Client: The target is a nuclear transport factor 2 family protein: MDNMQKEALIRQYIDAYNNFDIEGMLSVLHPNIVFRNYSNNVMEVETTGIEQFRQLARQGAKLFAQRCQTVEEIQAADSGMKATIEFEGVLADGMPNGLKAGSRINLKGLSLFEFKDGRISLIEDYS

The starting antibody Fv is: VH: QVQLVQSGAEVKKPGASVKVSCKASGYTFTLVTINWMRQAPGQGLEWMGWILPLFETPKYADKFQGRVTFTLDTSISTAYMELSRLRSDDTAVYYCARRDLFFSPLDYWGQGTLVTVSS VL: DVVMTQSPLSLPVTLGQPASISCRSSQSLLDIFGNNYLHWYLQKPGQSPQLLIYKGSFRASGVPDRFSGSGSGTDFTLKISRVEAEDVGVYYCMQNTQYPITFGQGTKLEIK

In silico complex, binder last:
């Protein structure tokens, strides 16, 4: 796969995410997809395979009434592609950690992507 | 309303085990870690580890590795902490707390469970 | 382990006067996005800890604006502009930039 093809998969994945389209997200993933989420440089969530990823994605989607990852930049990296992301979300239910339903969340993030067999095989999200 | 409600105080002899429960309500239980801390009388706070309910994946502080076990019953949104081979210096109030998805603090804490270890 | 050092450990304060608590970490608490993973808690007598300030400077919901946090990297300060009787208790700083999560020793605030 060339870098234009890799970027197209990333943008398709993010578009599906933004539209709450879980099966659309899965459609660009390798069956053996590994997903890792790092918060403050510490890995807190890891999934292996489509079924664990689906479970995490479904639960994550329930948190938001609206969500949008905006790609600021995508560039080649040593083992794949790197995307800088601006996240904006509106909470669906009360998050009584000081945030109410309807509260707006803005976060910066970095996502690393690897590819195998024409599909995304690794996603690492940093926020 | 987010609530974490813990089981009642316990008195144990050295060498025994204790299991403390932490029942969560008012949020999506599966997506946030449940963290366990303890506080010996007149002392500060000590982190023991966490568990992620969705995949039942624990992380233990090295100090407690091999003596502590975190488990879950997700059907009733309840986490458990079991500490084995109790010693008198395990006398403490044990707390569960959840980790906020977006800002990373321990934002809601249970009321605490006093465990007294005495012969 | 990241060592969290608070100063002072005992803080007697006259009602209505300001108070200031220092927290120093043995390593920077900044992430690559410039967030400080330093949080402040108050444990009132007989209660569990409650969140006051997260990420160095943001007040938790319901926390009065007389509480403020400042600092970055390794040096952090919690300030109370006018101490009230309900502010009595033990204040802790906490870091969660790496495991184990660690707390300062605590600062006991009391009215003199």
């Amino acid at each position: 796969m060339d870098n234009m093809q890799k970027e197209a998969l990333i943008r398709q994945y993010i578009d599906a995410y933004n539209n709450f389209d879980i099966e659309g997200m899965l459609s660009v993933l390798h069956p053996n997809i590994v997903f890792r989420n790092y918060s403050n440089n510490v890995m807190e969530v890891e999934t292996t395979g489509i079924e664990q990823f689906r479970q995490l994605a479904r639960q994550g989607a329930k948190l938001f009434a609206q969500r949008c990852q905006t790609v600021e930049e995508i560039q080649a990296a040593d083992s794949g592609m790197k995307a800088t992301i601006e996240f904006e979300g509106v909470l669906a239910d009360g998050m009584p950690n000081g945030l109410k339903a309807g509260s707006r969340i803005n976060l910066k993030g970095l996502s690393l992507f690897e590819f195998k067999d024409g599909r995304i095989s690794l996603i690492e999200d940093y926020s | 309303q987010v609530q974490l409600v813990q089981s009642g105080a316990e008195v144990k002899k050295p060498g025994a085990s204790v299991k403390v429960s932490c029942k969560a309500s008012g949020y999506t239980f599966t997506l946030v870690t449940i963290n366990w801390m303890r506080q010996a009388p007149g002392q500060g706070l000590e982190w023991m580890g966490w568990i992620l309910p969705l995949f039942e994946t624990p992380k233990y502080a090295d100090k407690f590795q091999g003596r502590v076990t975190f488990t879950l019953d997700t059907s009733i949104s309840t986490a458990y902490m079991e500490l084995s081979r109790l010693r008198s210096d395990d006398t403490a109030v044990y707390y569960c707390a959840r980790r906020d998805l977006f800002f990373s603090p321990l934002d809601y804490w249970g009321q605490g469970t006093l465990v007294t270890v005495s012969s | 382990d990241v060592v969290m050092t608070q100063s002072p450990l005992s803080l007697p304060v006259t009602l209505g006067q300001p108070a200031s608590i220092s927290c120093r970490s043995s390593q920077s608490l900044l992430d690559i996005f410039g967030n400080n993973y330093l949080h402040w808690y108050l444990q009132k007598p007989g209660q569990s800890p409650q969140l006051l300030i997260y990420k160095g400077s943001f007040r938790a919901s319901g926390v009065p604006d007389r509480f403020s946090g400042s600092g970055s990297g390794t040096d952090f300060t919690l300030k109370i502009s006018r101490v009230e009787a309900e502010d009595v208790g033990v204040y802790y700083c906490m870091q969660n930039t790496q495991y184990p999560i660690t707390f300062g020793q605590g600062t006991k605030l009391e009215i003199k």

What is the site like?

Consultant: It spans strands carrying S39, E44 and V45, a helical face with L56, Q59 and L63, and loops around N40 and M95. Antibody residues are marked VH or VL, unmarked ones are the target's, and numbering is sequential along each chain. All structures and binding effects here are computed from modelled interfaces, not measured.

Client: Would the first round, VH Y108F + VL F33Y, hurt the antibody's grip?

Consultant: Yes, it is predicted to weaken binding. VH Y108 hydrogen-bonds to the target's P96 backbone, and VL F33 lies against K108, G109, Y126 and S127. One ring loses a hydroxyl and the other gains one, but without a reliable model of the variant, neither can be blamed.

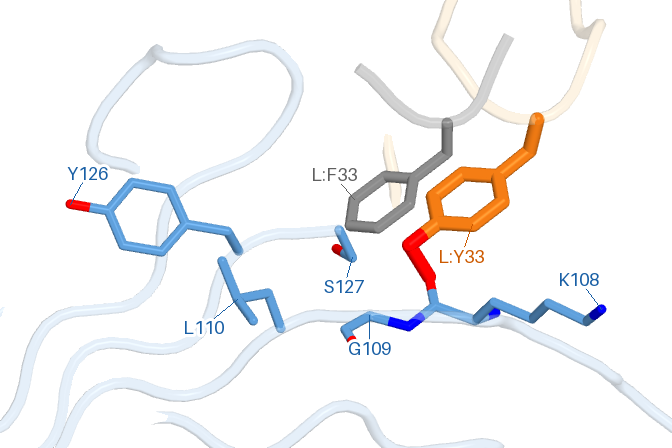
VL F33Y is shown near target K108, Y126 and S127, with the old side chain gray, the new one orange and target residues blue. Throughout, dashed lines are the polar contacts of just the one model drawn; the description keeps to bonds found in a majority of the models.

Client: Is VH L52W better, worse or the same as the parent sequence, our best design so far?

Consultant: Worse, by prediction. VH L52, in CDR-H2, rests on target V45. Tryptophan may be too bulky there, though its placement is uncertain.

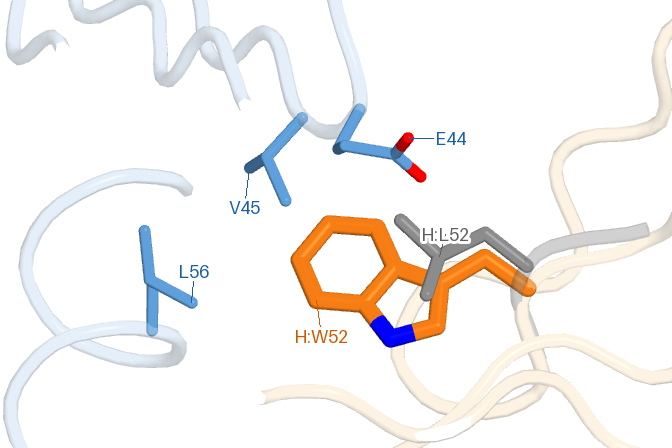
VH L52W is shown with target E44, V45 and L56.

Client: In which direction does VH L101F push binding?

Consultant: Downward, in the predictions. This CDR-H3 leucine has no persistent target contact, and the variant cannot be placed confidently, so the contacts offer no explanation.

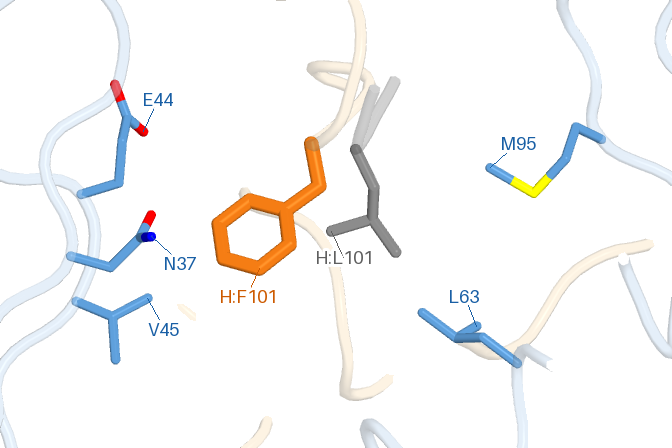
VH L101F is shown with target N37, E44, V45, L63 and M95.

Client: Which way does binding move with VH L52I + VH S104I?

Consultant: It is expected to fall. The pair reshapes the side chain touching target V45 and removes the hydroxyl bonded to S39. Either could matter, but the new arrangement is unresolved.

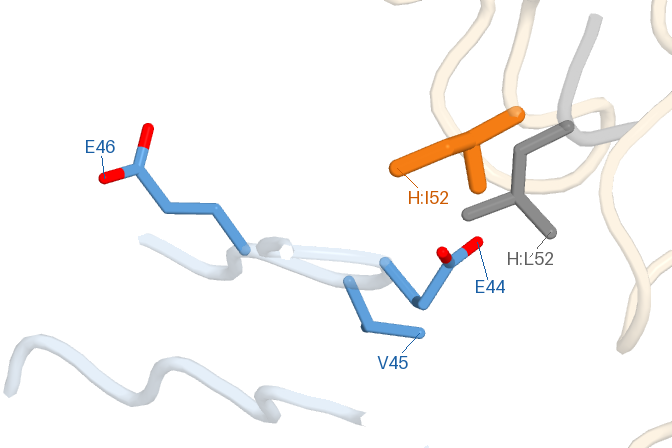
VH L52I is shown beside target E44, V45 and E46.

Client: Describe how VH L31A binds compared with the parent sequence.

Consultant: More weakly, as modelled. This CDR-H1 leucine leans on Q59 and L63 of the target helix. Alanine is probably too short to replace it, although no dependable structure confirms that. The starting design remains the parent sequence.

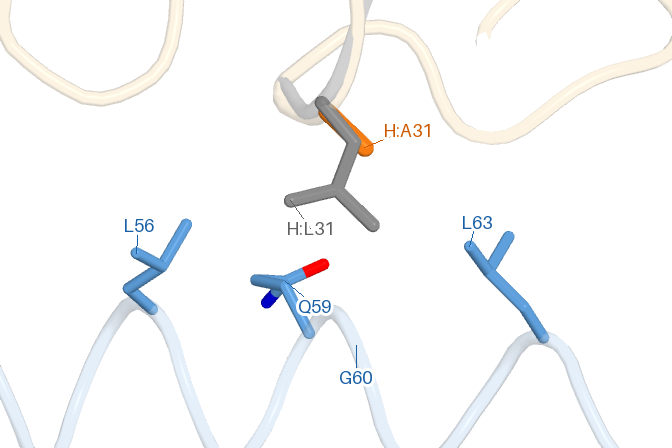
VH L31A is shown facing target L56, Q59, G60 and L63.

Client: Tighter or looser binding after VL Y37F?

Consultant: Tighter, by prediction, so it is kept. The CDR-L1 ring sits against target N40 with or without its hydroxyl, suggesting that group is unnecessary. Elsewhere, VL N96 gains a hydrogen bond to N40, while target P96 loses its contact with VH V2 and its bond to VH Y108.

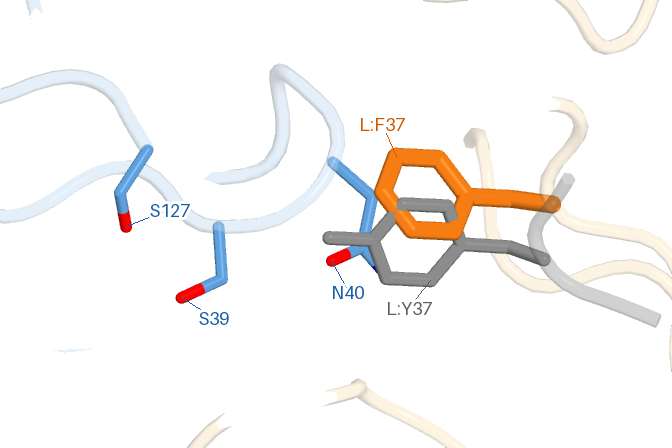
VL Y37F is shown with target S39, N40 and S127.

Client: Would VH T30D + VH T33H hurt the grip?

Consultant: No, predicted binding improves, and both are carried forward. In CDR-H1, VH T33 only grazes target E44, whereas histidine presses against it and hydrogen-bonds to its backbone. VH D30 gives up threonine's bond to Q59. VH R99 gains a bond to S39, while VL N96 and VL Y99 lose theirs to N40 and E44. Histidine's longer reach plausibly helps, but it is not tested alone.

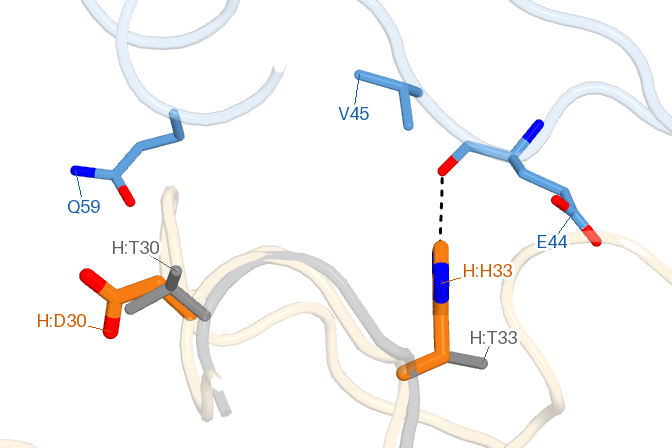
VH T30D + VH T33H is shown with target E44, V45 and Q59.

Client: Is VH R98S + VH S104P better, worse or the same?

Consultant: About the same in the predictions, so neither is kept. Serine drops arginine's hydrogen bonds to the target backbone at P96 and N97, and proline loses a faint touch on N40. Other contacts also go, but new ones, from VH F29 to L63 and M95 and from VH V2 to P96, may compensate.

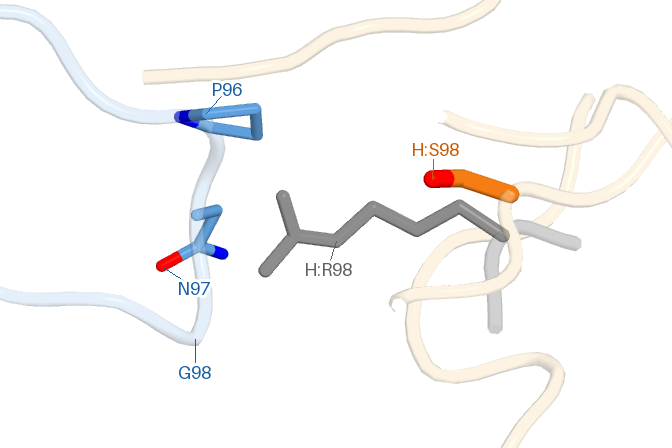
VH R98S is shown beside target P96, N97 and G98.

Client: In which direction does VH R99K + VH D100I push binding?

Consultant: Upward, as computed, and both join the parent sequence. Lysine keeps the salt bridge to target E44 but loses the bond to S39. Where aspartate only skims N97, isoleucine nestles against M95 and N97, and a nonpolar side chain should suit methionine. The whole antibody also shifts, bringing VH F55 and VH L101 onto V45, so the cause may be spread out.

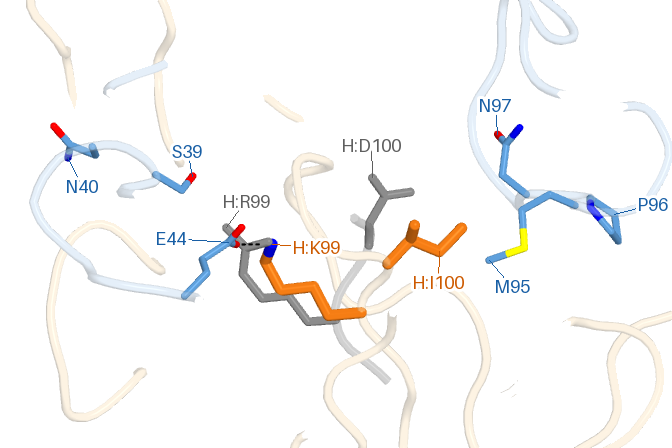
VH R99K + VH D100I is shown with target S39, E44, M95 and N97.

Client: Which way does binding move with VH F29S + VL T97S?

Consultant: Upward, by prediction, and both stay. In CDR-L3, threonine only brushes the target's N40 loop, while serine hydrogen-bonds to N40 and pairs backbone to backbone with N41. Losing a methyl may allow a closer approach, and VL F37 now reaches S39. VH position 29 has little target contact before or after, yet its contribution cannot be excluded.

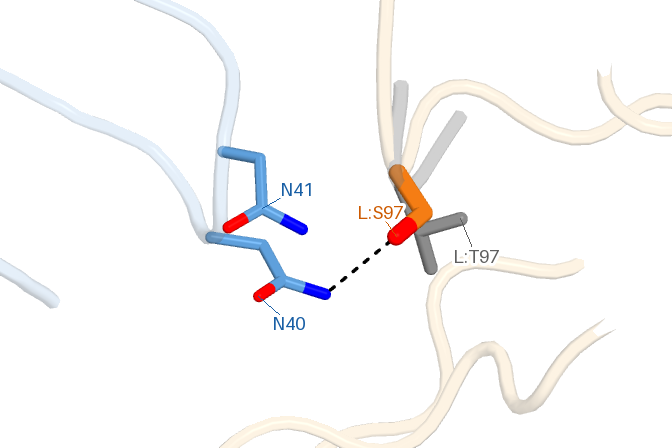
VL T97S is shown beside target N40 and N41.

Client: How does VH P53I + VL D31N bind compared with the parent sequence?

Consultant: More tightly, as modelled, so both are adopted. VL D31 lies against target N40, whereas asparagine, whose amide can donate a hydrogen bond, engages the S127 backbone. Neither residue at VH position 53 holds a steady contact, though replacing proline might relax CDR-H2. VH T28 also gains a backbone bond to G94, VH S29 meets M95 and VH L54 meets Q55. The credit cannot be divided.

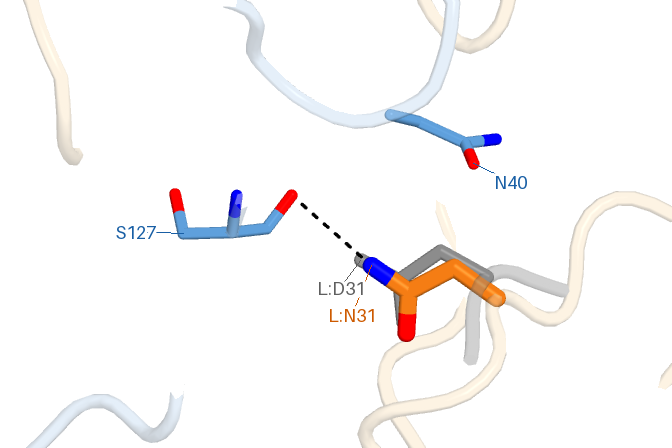
VL D31N is shown with target N40 and S127.

Client: Tighter or looser after VH F55H + VH F102W?

Consultant: Much looser, the predictions say, so the pair is dropped. VH F55 covers target V45, T47, Q52 and Q55, a patch the more polar histidine hardly reaches. Tryptophan retains the contacts of VH F102 with N37 and L63 and adds L107, but loses the backbone hydrogen bond to E44. The bond from VH T28 to G94 goes too. Either mutation could be responsible.

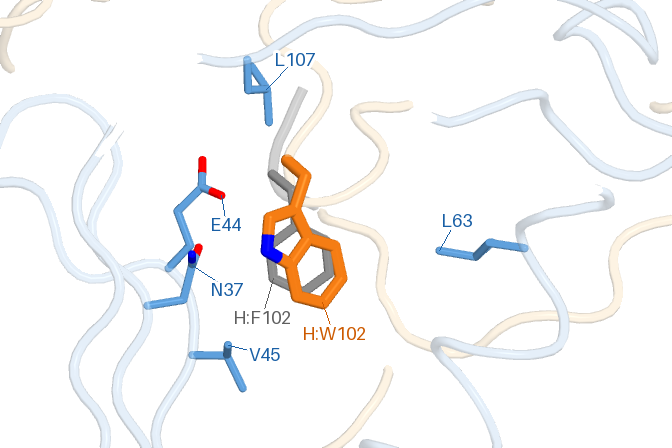
VH F102W is shown among target N37, E44, L63 and L107.

Client: Would VL Q98S hurt the grip?

Consultant: No, predicted binding holds steady. Glutamine only skirts target N41 and V42, and serine just grazes V42, so little seems at stake. The parent sequence is unchanged.

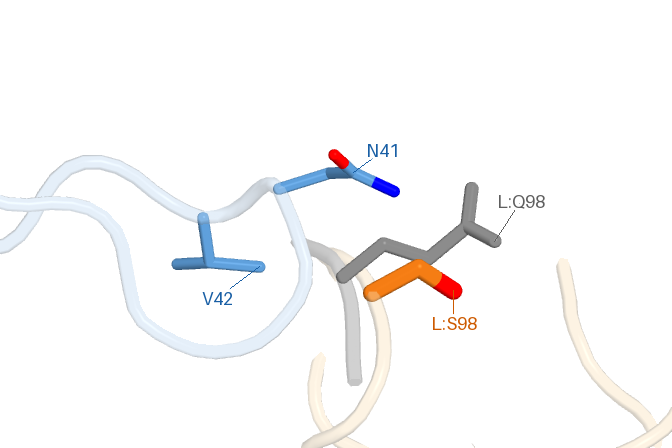
VL Q98S is shown near target N41 and V42.

Client: Is VH S104P + VL Y99L better, worse or the same?

Consultant: About the same, as computed, and neither is kept. Proline gives up serine's contact with target L99, while leucine takes tyrosine's place against V42, which VH W50 now touches too. That contact apparently needs no aromatic ring.

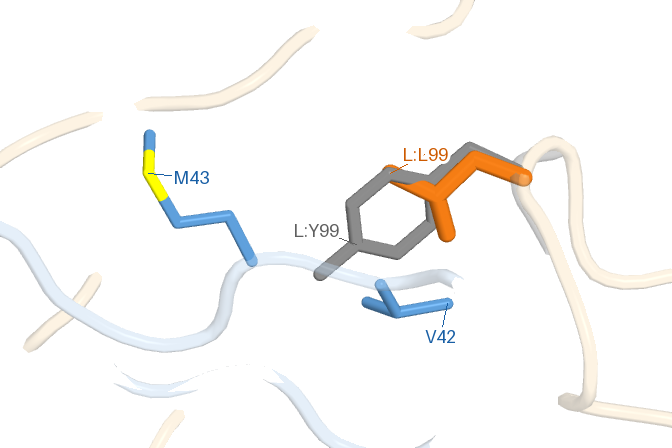
VL Y99L is shown beside target V42 and M43.

Client: In which direction does VH P105A + VL N31S push binding?

Consultant: Predicted binding stays put, as does the parent sequence. Alanine loses most of proline's contact with target L99, and serine trades the S127 bond for contact with N40. VH D107 and VL L51 close in on target L99, perhaps offsetting the losses.

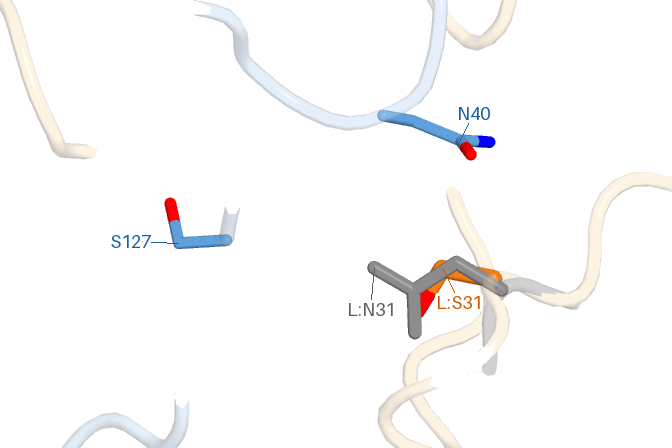
VL N31S is shown with target N40 and S127.

Client: Which way does binding move with VH L31H + VH L101W?

Consultant: Sharply downward, by prediction, so both are discarded. Histidine keeps leucine's helix contacts and adds target G60, while tryptophan touches N37, V45 and L56 in place of E44 and V45. However, VH Y27, VH T28 and VH S29 let go of G94 and M95. The bulkier rings may lever CDR-H1 off that loop.

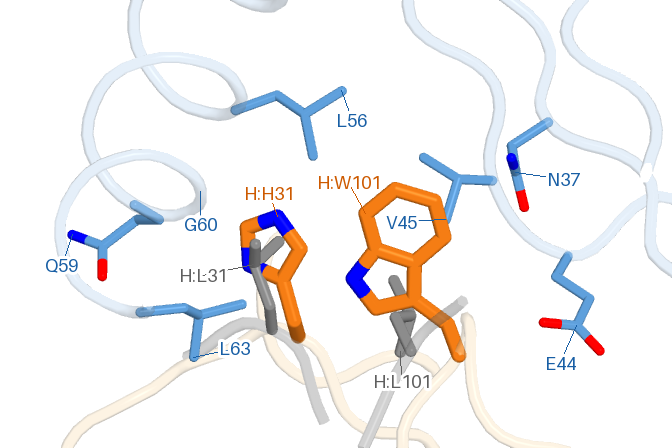
VH L31H + VH L101W is shown with target N37, V45, L56, Q59, G60 and L63.

Client: Describe how VL S97Y binds compared with the parent sequence.

Consultant: About equally, as modelled, so it is not adopted. Serine hydrogen-bonds to target N40; tyrosine bonds to it through its own backbone and also rests against it. VL S61 gains contact with G98 while VH L31 loses L63. The ring seems tolerated without benefit.

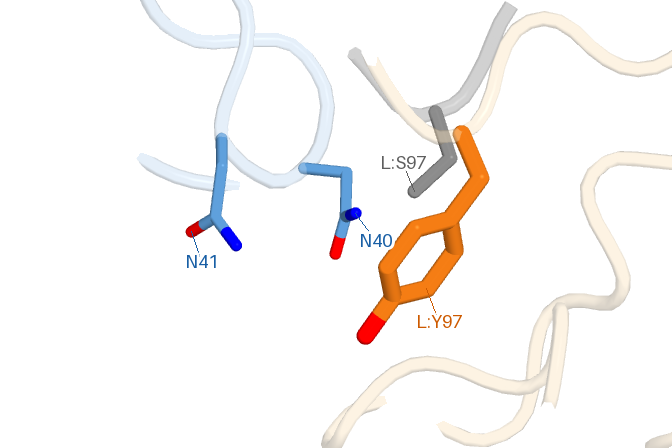
VL S97Y is shown beside target N40 and N41.

Client: Which design comes out best overall?

Consultant: The one carrying VH F29S + T30D + T33H + P53I + R99K + D100I and VL D31N + Y37F + T97S. It is predicted to bind far better than the start, with a confidently modelled interface.

Its sequence is: VH: QVQLVQSGAEVKKPGASVKVSCKASGYTSDLVHINWMRQAPGQGLEWMGWILILFETPKYADKFQGRVTFTLDTSISTAYMELSRLRSDDTAVYYCARKILFFSPLDYWGQGTLVTVSS VL: DVVMTQSPLSLPVTLGQPASISCRSSQSLLNIFGNNFLHWYLQKPGQSPQLLIYKGSFRASGVPDRFSGSGSGTDFTLKISRVEAEDVGVYYCMQNSQYPITFGQGTKLEIK

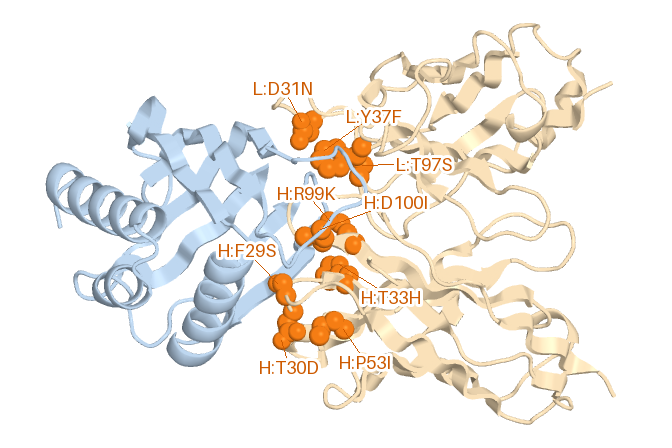
The final complex is shown with the target pale blue, the antibody pale orange and side chains that differ from the start as orange spheres.

Client: What does this target want from a binder?

Consultant: The predictions favor fitted nonpolar side chains: VH L31 on the target helix, VH L52, VH F55 and VH L101 around V45, VH I100 against M95, VH F102 between N37 and L63, and VL F33 by Y126. They favor polar partners for target E44, with VH K99 meeting its charge and VH H33 its backbone. Around N40 and S127, they favor hydroxyl-free VL F37, alongside the hydrogen-bonding but replaceable VL S97 and VL N31. Of the retained mutations, only VL Y37F is tested alone.

They disfavor alanine at VH 31, large rings at VH 52 or VH 101, and especially the pairs VH F55H + VH F102W and VH L31H + VH L101W. Both pairs add local contacts yet lose the backbone bond from VH T28 to target G94, so weigh a larger side chain by what it displaces as well as what it touches.